Client: The target is an HTH hxlR-type domain-containing protein from Candidatus Saccharibacteria, possibly just one domain of it.

Target sequence: MSMCDSFKNDPKFKEALRVVGDFWTLRIIAALENEDLRFCGIERALTDSNPATLTNRLKKLEEHKIVARREDNGDTVYTLTRHGAALLPIVQQVHQFTQEV

Starting nanobody: EVQLVESGGGLVQPGGSLRLSCVGSGRTFFRFLVGWYRQAPGQEPEFLARIDSFAITEYADSVKGRFTISRDLAKSTVYLQMDYLKPEDTAVYYCNAVNERRGINAWGQGTQVTVSS

Folding the sequences together gives this model.
């Protein structure tokens, strides 16, 4: 067993960084923290977004199983998966970083 | 609706440790503010600790340094690690889950912790 702590070069960790390091990922996760939202609800929560960008980012988050689409009384809504909800503490740490000093 | 099932209680000697578990049902359990309370016979209920979806924690002064609350979102479980247990920690321990946006305040059935030699 290696005593070296080399997770920074792990392909799985690097792929997670590509997803988490996107400008939209943590912001979408934060928008979905409190409730499931339709596309327009996410759009209203992220006031600097446009439909093409948001559509593309949501598709990528679905592919990574961070968000899922769900049918709710004939409407399609987006929800956080348990996998995606595990990123919520990172949102808090980024926010806390902006509040120091 | 959310249902809560506590486990992990039992009899332990003074100075010992126990870990309580609270398993929450439902897809939206991760949104709940989840906490632990206890009540000994003839005593008022006492808040111990709580944790939110961002992993922000709060502790009662009476248990700081001895008790640790944590959360495993993948397992829909909140834990209370209790170390350096004393006879005065003897009580029924309850899990509580609150979602203020939805007006939900749910309680488990409780699990007995007894600290005795």
């Amino acid at each position: 067993m290696s005593m070296c702590d080399s997770f920074k070069n792990d392909p799985k960790f690097k792929e997670a960084l590509r997803v988490v390091g996107d400008f939209w990922t943590l912001r979408i996760i934060a928008a979905l923290e409190n409730e499931d939202l339709r596309f327009c609800g996410i759009e209203r929560a992220l006031t600097d977004s446009n439909p093409a960008t948001l559509t593309n980012r949501l598709k990528k988050l679905e592919e990574h199983k961070i968000v899922a689409r769900r049918e709710d009384n004939g409407d399609t809504v987006y929800t956080l998966t348990r996998h995606g909800a595990a990123l919520l503490p990172i949102v808090q740490q980024v926010h806390q970083f902006t509040q120091e000093v | 609706e959310v249902q809560l099932v506590e486990s992990g209680g039992g009899l332990v000697q003074p100075g010992g440790s126990l870990r309580l578990s609270c398993v929450g049902s439902g897809r939206t359990f991760f949104r709940f503010l989840v906490g632990w309370y206890r009540q000994a016979p003839g005593q008022e209920p006492e808040f111990l600790a709580r944790i939110d979806s961002f992993a922000i924690t709060e502790y009662a002064d009476s248990v700081k340094g001895r008790f640790t609350i944590s959360r495993d979102l993948a397992k829909s479980t909140v834990y209370l690690q209790m170390d350096y247990l004393k006879p005065e920690d003897t009580a029924v321990y309850y899990c509580n889950a609150v979602n203020e946006r939805r007006g939900i305040n749910a309680w488990g059935q409780g699990t007995q912790v007894t600290v005795s030699s």

How does the nanobody sit?

Consultant: Numbered sequentially along each chain, its CDR1 and CDR2, helped by framework residues Leu73 and Ala74, lie against the target helix spanning Arg82 to Gln92. All three CDRs reach the acidic stretch from target Glu33 to Asp36. Every structure and outcome here is a model prediction, and experiments might show otherwise.

Client: With that design as the reference, take S53R. Binder Ser53 in CDR2 hydrogen-bonds to target Glu33. Assess whether the mutation damages binding.

Consultant: It does; predicted binding suffers badly, and no reliable pose emerges. Arginine could pair with glutamate in principle, but probably lacks room here.

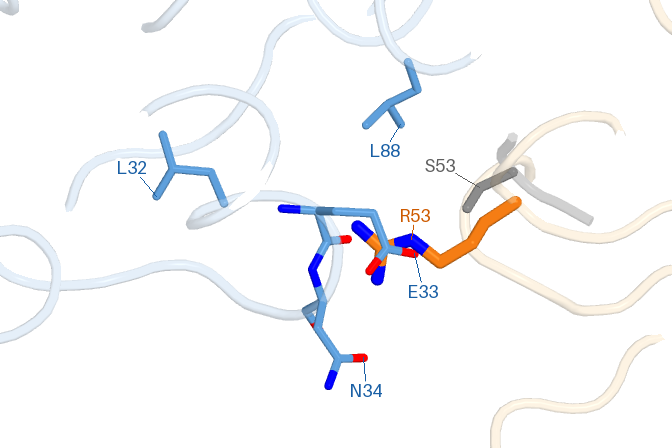
S53R overlaid on the reference pose near target Glu33 and Leu88, with the old side chain gray, the new one orange and target residues blue. The close-ups each come from a single predicted structure, whose polar contacts are dashed; the text goes by what most predictions agree on, which may be fewer bonds.

Client: Binder Arg101 in CDR3 rests on target Asn34 and forms a salt bridge with Glu35. What happens to binding in the R101K variant?

Consultant: It is expected to stay put, and Arg101 remains. Lysine keeps the salt bridge, though the Asn34 contact goes, as does a hydrogen bond from the backbone of binder Ala74 to target Arg82. Positive charge may be the main need.

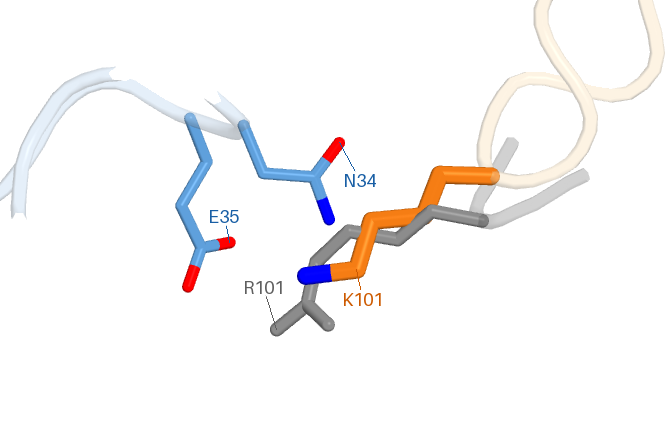
R101K beside target Asn34 and Glu35.

Client: Binder Arg27 in CDR1 pairs with target Asp36, hydrogen-bonds to Thr79 and lies against the like-charged Arg70. Does R27E make the binder stickier?

Consultant: No, it is predicted to be about equally sticky, so the reference stands. Glu27 trades those contacts for a salt bridge with target Arg82, while binder Ser53 and Leu73 gain packing on target Glu33 and Pro89, respectively. Gains and losses seem to cancel.

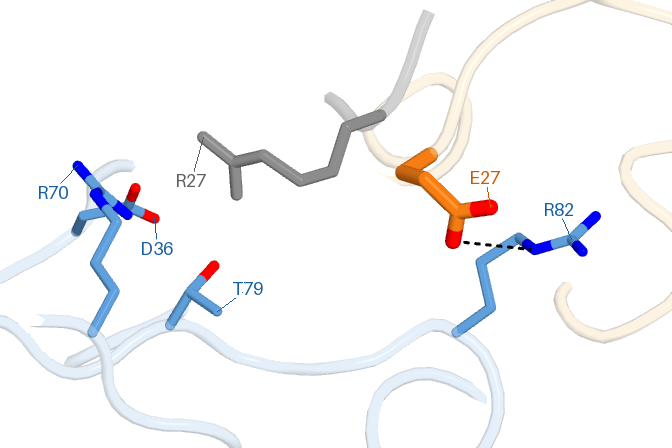
R27E among target Asp36, Arg70, Thr79 and Arg82.

Client: Binder Phe30 in CDR1 nestles against target Leu80, Ala85 and Leu88. Which direction does affinity move with F30Y?

Consultant: Sharply downward in the prediction, with no dependable pose. The added hydroxyl may find neither space nor a partner in that nonpolar patch.

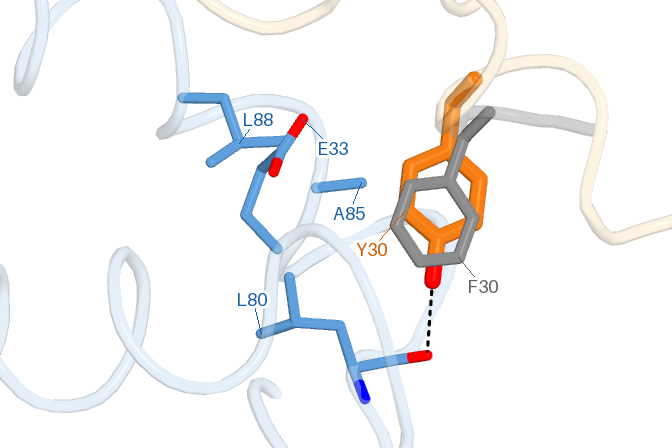
F30Y near target Leu80, Ala85 and Leu88.

Client: Binder Arg31 in CDR1 hydrogen-bonds to the backbone of target Leu32, Glu33 and Glu35, lies along Glu33 to Glu35, and forms a salt bridge with Asp36. Does binding survive R31G intact?

Consultant: No, modelled binding weakens greatly, and the binder's placement becomes uncertain. Glycine has no side chain to supply that network.

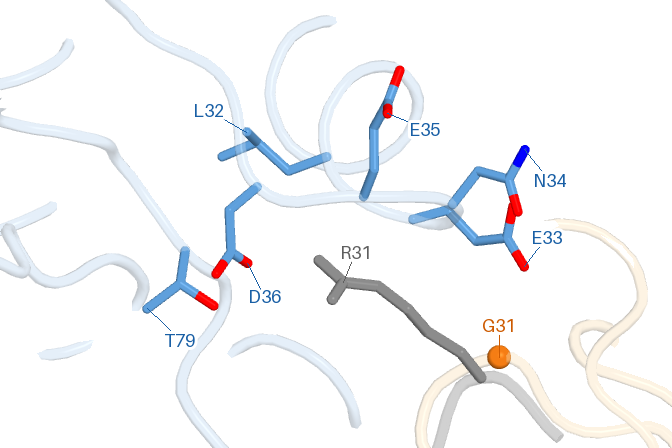
R31G overlaid on the reference pose, by target Leu32 to Asp36.

Client: Could R31K, keeping the charge that faces target Asp36, boost binding?

Consultant: No, it is predicted to reduce binding severely, leaving no trustworthy pose. Charge alone seems insufficient: lysine's single amine cannot span several acceptors as arginine's broad guanidinium group does.

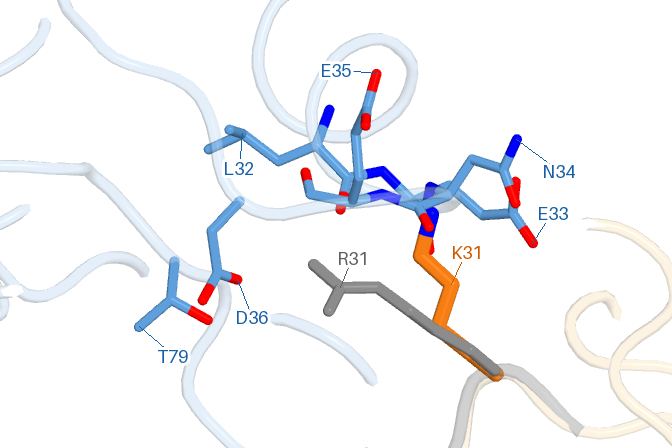
R31K overlaid on the reference pose, by target Leu32 to Asp36.

Client: Assess whether R31D, reversing the charge at that same loop contact, damages binding.

Consultant: It does; expected binding suffers heavily, without a settled pose. Aspartate cannot donate those hydrogen bonds and would probably repel the acidic loop.

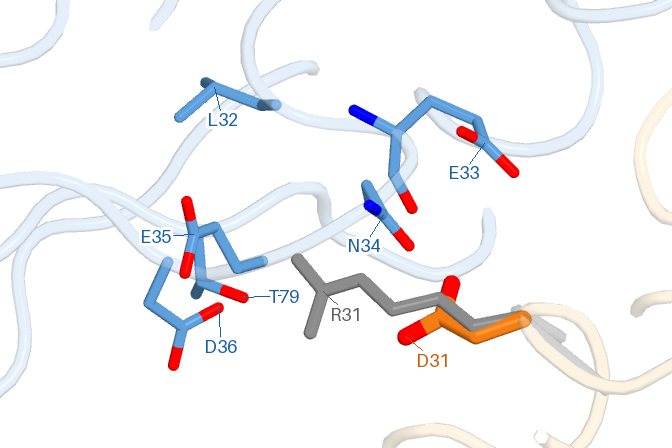
R31D overlaid on the reference pose, by target Leu32 to Asp36.

Client: Binder Ile56 in CDR2 leans on target Gln92. What happens to binding in the I56F variant?

Consultant: It is predicted to go down, clearly though less drastically. The pose is uncertain, so contacts cannot explain the loss, but a rigid ring may fit worse than isoleucine.

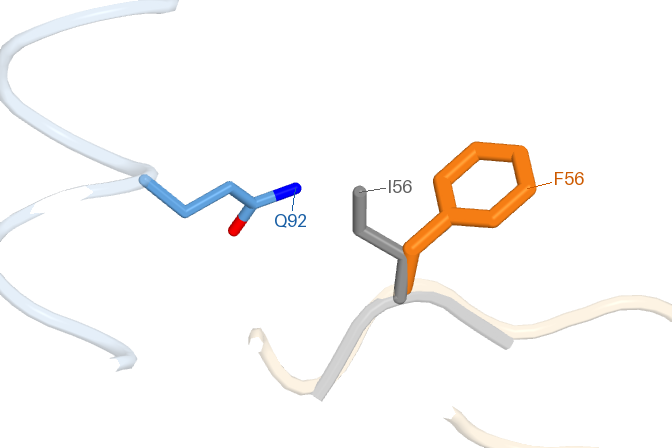
I56F beside target Gln92.

Client: Does R101L, replacing the binder arginine that meets target Asn34 and Glu35, make it stickier?

Consultant: No, far less sticky by prediction, and no convincing pose forms. Leucine cannot make the salt bridge that arginine and lysine share, and presumably suits this polar loop poorly.

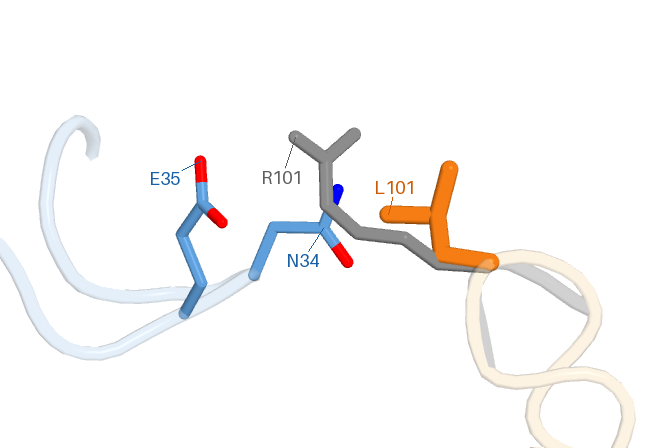
R101L overlaid on the reference pose, by target Asn34 and Glu35.

Client: Binder Arg31 also packs along target Glu33 to Glu35. Which direction does affinity move with R31L?

Consultant: Steeply downward, as computed, with the pose unresolved. Leucine offers bulk but no side-chain hydrogen bonds, so packing alone apparently cannot hold the loop.

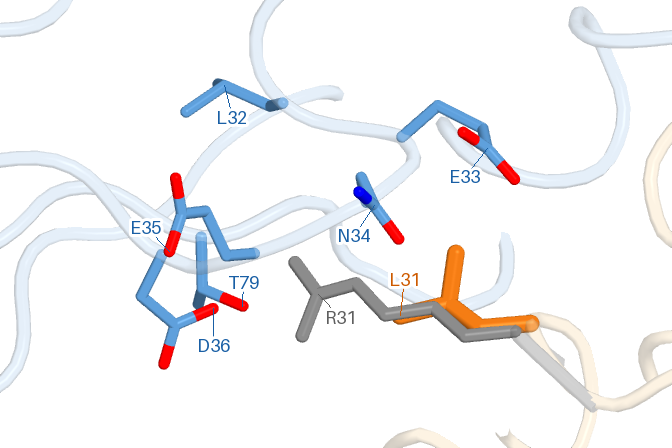
R31L overlaid on the reference pose, by target Leu32 to Asp36.

Client: Does binding survive S53T, which keeps a hydroxyl where the binder's serine bonds to target Glu33?

Consultant: No, predicted binding weakens greatly, and no pose is credible. Threonine adds only a methyl group, suggesting very tight space or a loop sensitive to branching.

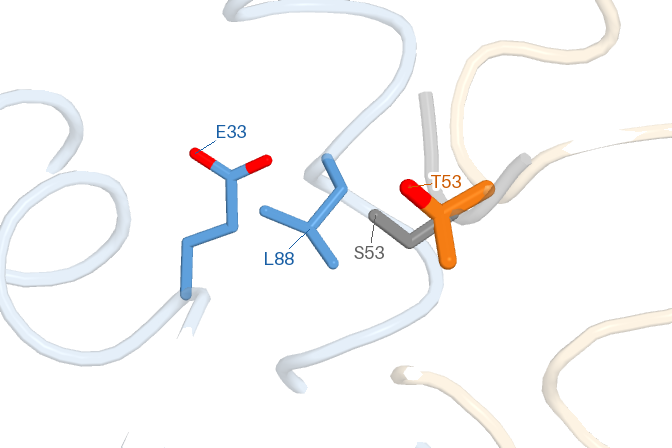
S53T near target Glu33 and Leu88.

Client: Could R31P, in place of the binder arginine gripping target Leu32 to Asp36, boost binding?

Consultant: No, it is expected to reduce binding drastically, with no reliable placement. Proline lacks arginine's donors and may also distort CDR1.

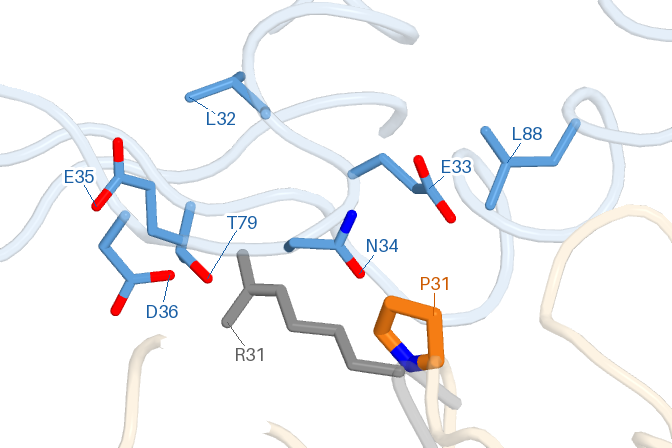
R31P near target Leu32 to Asp36 and Leu88.

Client: Assess whether R31A, trimming that arginine to a methyl group, damages binding.

Consultant: It does; modelled binding suffers badly, again without a firm pose. Like the other replacements, alanine presumably fails for want of the guanidinium group.

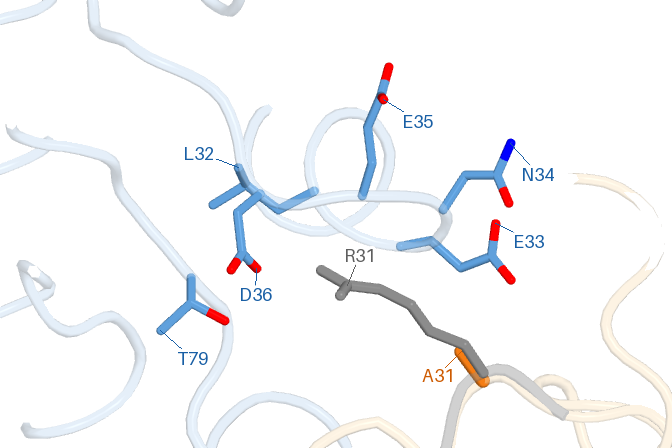
R31A overlaid on the reference pose, by target Leu32 to Asp36.

Client: Binder Ala55 in CDR2 touches target Pro89. What happens to binding in the A55V variant?

Consultant: It is predicted to go up, and this variant becomes the reference. Valine still touches target Pro89, and binder Leu73 now joins it, although binder Ala74 loses its hydrogen bond to target Arg82. Fuller nonpolar packing around the proline plausibly outweighs that loss.

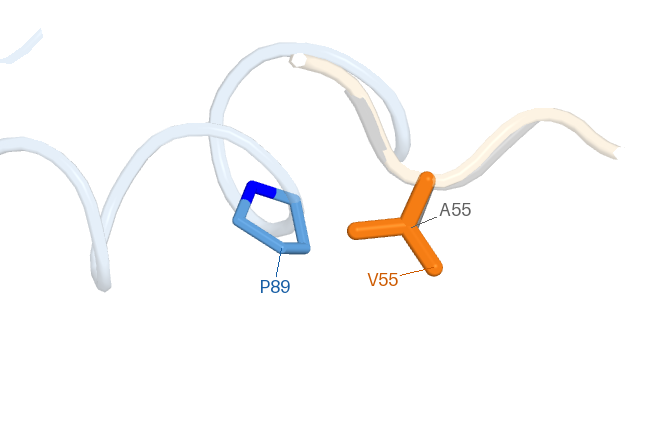
A55V beside target Pro89.

Client: With Val55 present, binder Phe30 still meets target Leu80, Ala85 and Leu88. Does F30Y make this version stickier?

Consultant: No, it is expected to be much less sticky, with no dependable pose. The hydroxyl seems unwelcome on either background.

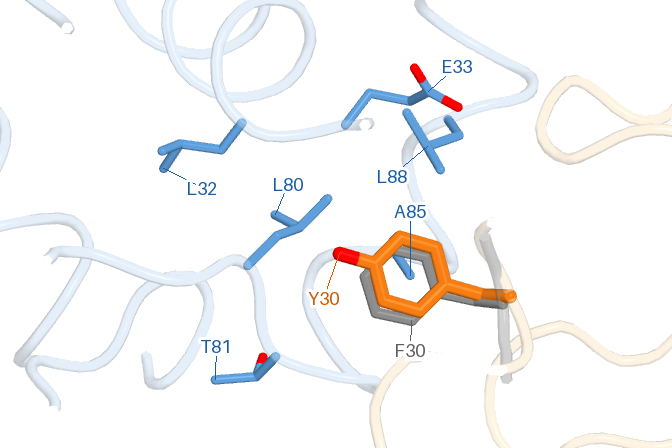
F30Y near target Leu80, Thr81, Ala85 and Leu88.

Client: Which direction does affinity move with S53D, at the binder's hydrogen bond to target Glu33?

Consultant: Far downward in the prediction, and the pose is in doubt. Aspartate would set one negative charge against another. It is also larger than serine, as were arginine and threonine, so crowding could underlie all three losses.

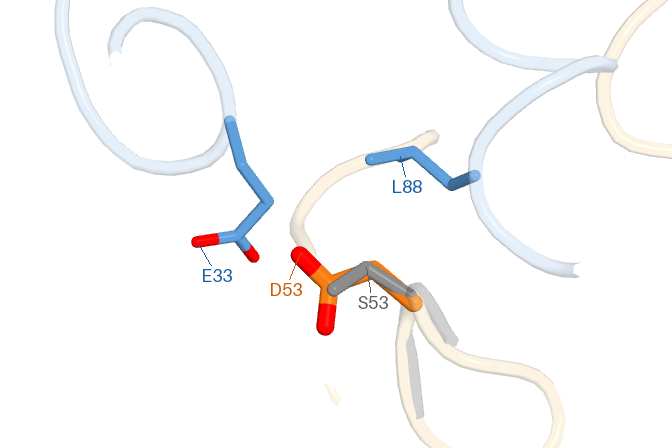
S53D overlaid on the reference pose, by target Glu33 and Leu88.

Client: In the Val55 reference, binder Arg27 still contacts target Asp36, Arg70 and Thr79. Does binding survive R27E intact?

Consultant: Yes, and predicted binding improves, so the reference now carries A55V and R27E. Glu27 lies against target Arg82 and forms a salt bridge with it. Binder Phe30 also reaches that arginine, and binder Ala74 recovers its backbone hydrogen bond to it. Repairing a contact lost with A55V may be why a previously neutral mutation now helps.

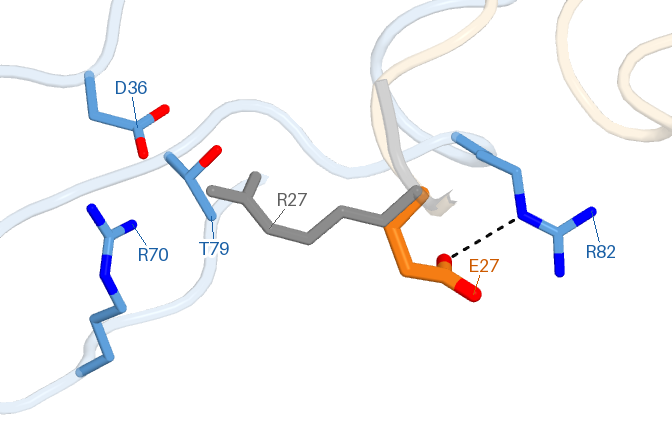
R27E among target Asp36, Arg70, Thr79 and Arg82.

Client: Binder Arg101 lies against target Asn34 and Glu35, pairing with the latter's charge. Could R101S boost binding?

Consultant: No, it is predicted to reduce binding appreciably, so Arg101 stays. Serine only grazes target Asn34 and the salt bridge is gone, again suggesting a need for a long, positive side chain.

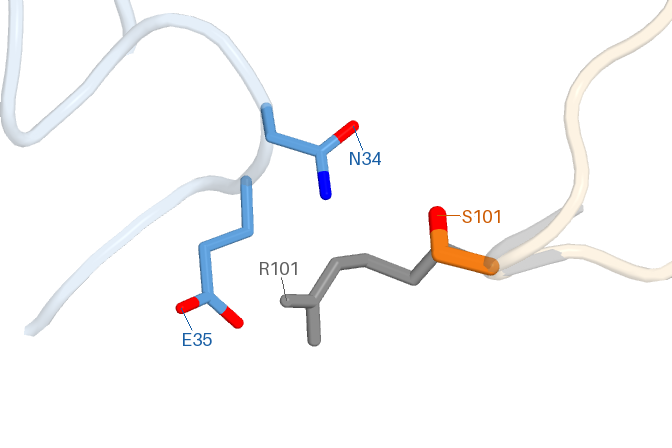
R101S beside target Asn34 and Glu35.

Client: Binder Phe54 in CDR2 sits against target Glu33, Leu88, Val91 and Gln92. Assess whether F54Y damages binding.

Consultant: It doesn't; computed binding improves, and Tyr54 joins the reference. It touches the same residues with no new hydrogen bond evident, so the contacts don't explain the gain. Perhaps these partly polar surroundings accommodate a hydroxyl better than those of binder Phe30.

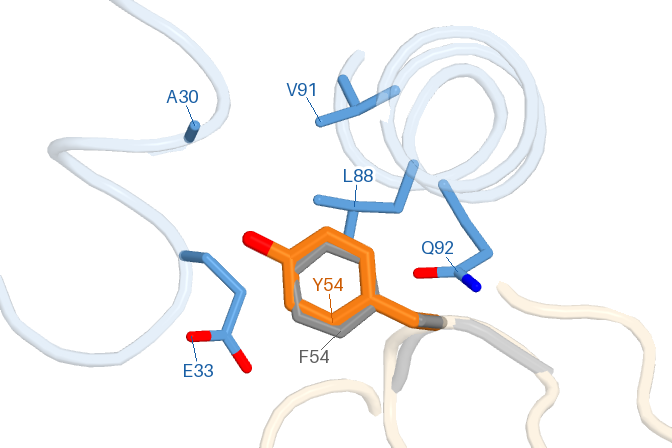
F54Y among target Ala30, Glu33, Leu88, Val91 and Gln92.

Client: Which design comes out best overall?

Consultant: The one combining A55V, R27E and F54Y. It is predicted to bind far better than the start, though its modelled interface is only moderately certain.

Final nanobody: EVQLVESGGGLVQPGGSLRLSCVGSGETFFRFLVGWYRQAPGQEPEFLARIDSYVITEYADSVKGRFTISRDLAKSTVYLQMDYLKPEDTAVYYCNAVNERRGINAWGQGTQVTVSS

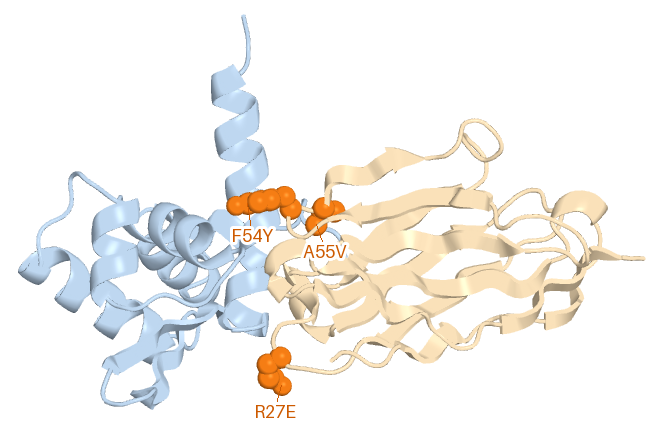
The whole final complex, with the target pale blue, the binder pale orange and side chains that differ from the start as orange spheres.

Client: What does this target want from a binder?

Consultant: At the target's acidic stretch, the predictions favor arginine at binder position 31 to engage the backbone and Asp36, a small serine at 53 for Glu33, and arginine or lysine at 101 for Glu35.

Along the target helix, they favor phenylalanine at binder position 30 against Leu80 and Ala85, tyrosine at 54 against Leu88, Val91 and Gln92, and isoleucine at 56. Valine is preferred at 55, perhaps indirectly, since in the final model binder Leu73 covers target Pro89 and Val55 makes no clear contact. With that valine present, glutamate at 27 is favored for target Arg82.

They argue against replacing the binder's Arg31, enlarging Ser53, adding a hydroxyl to Phe30, putting phenylalanine at 56 or removing the positive charge at 101.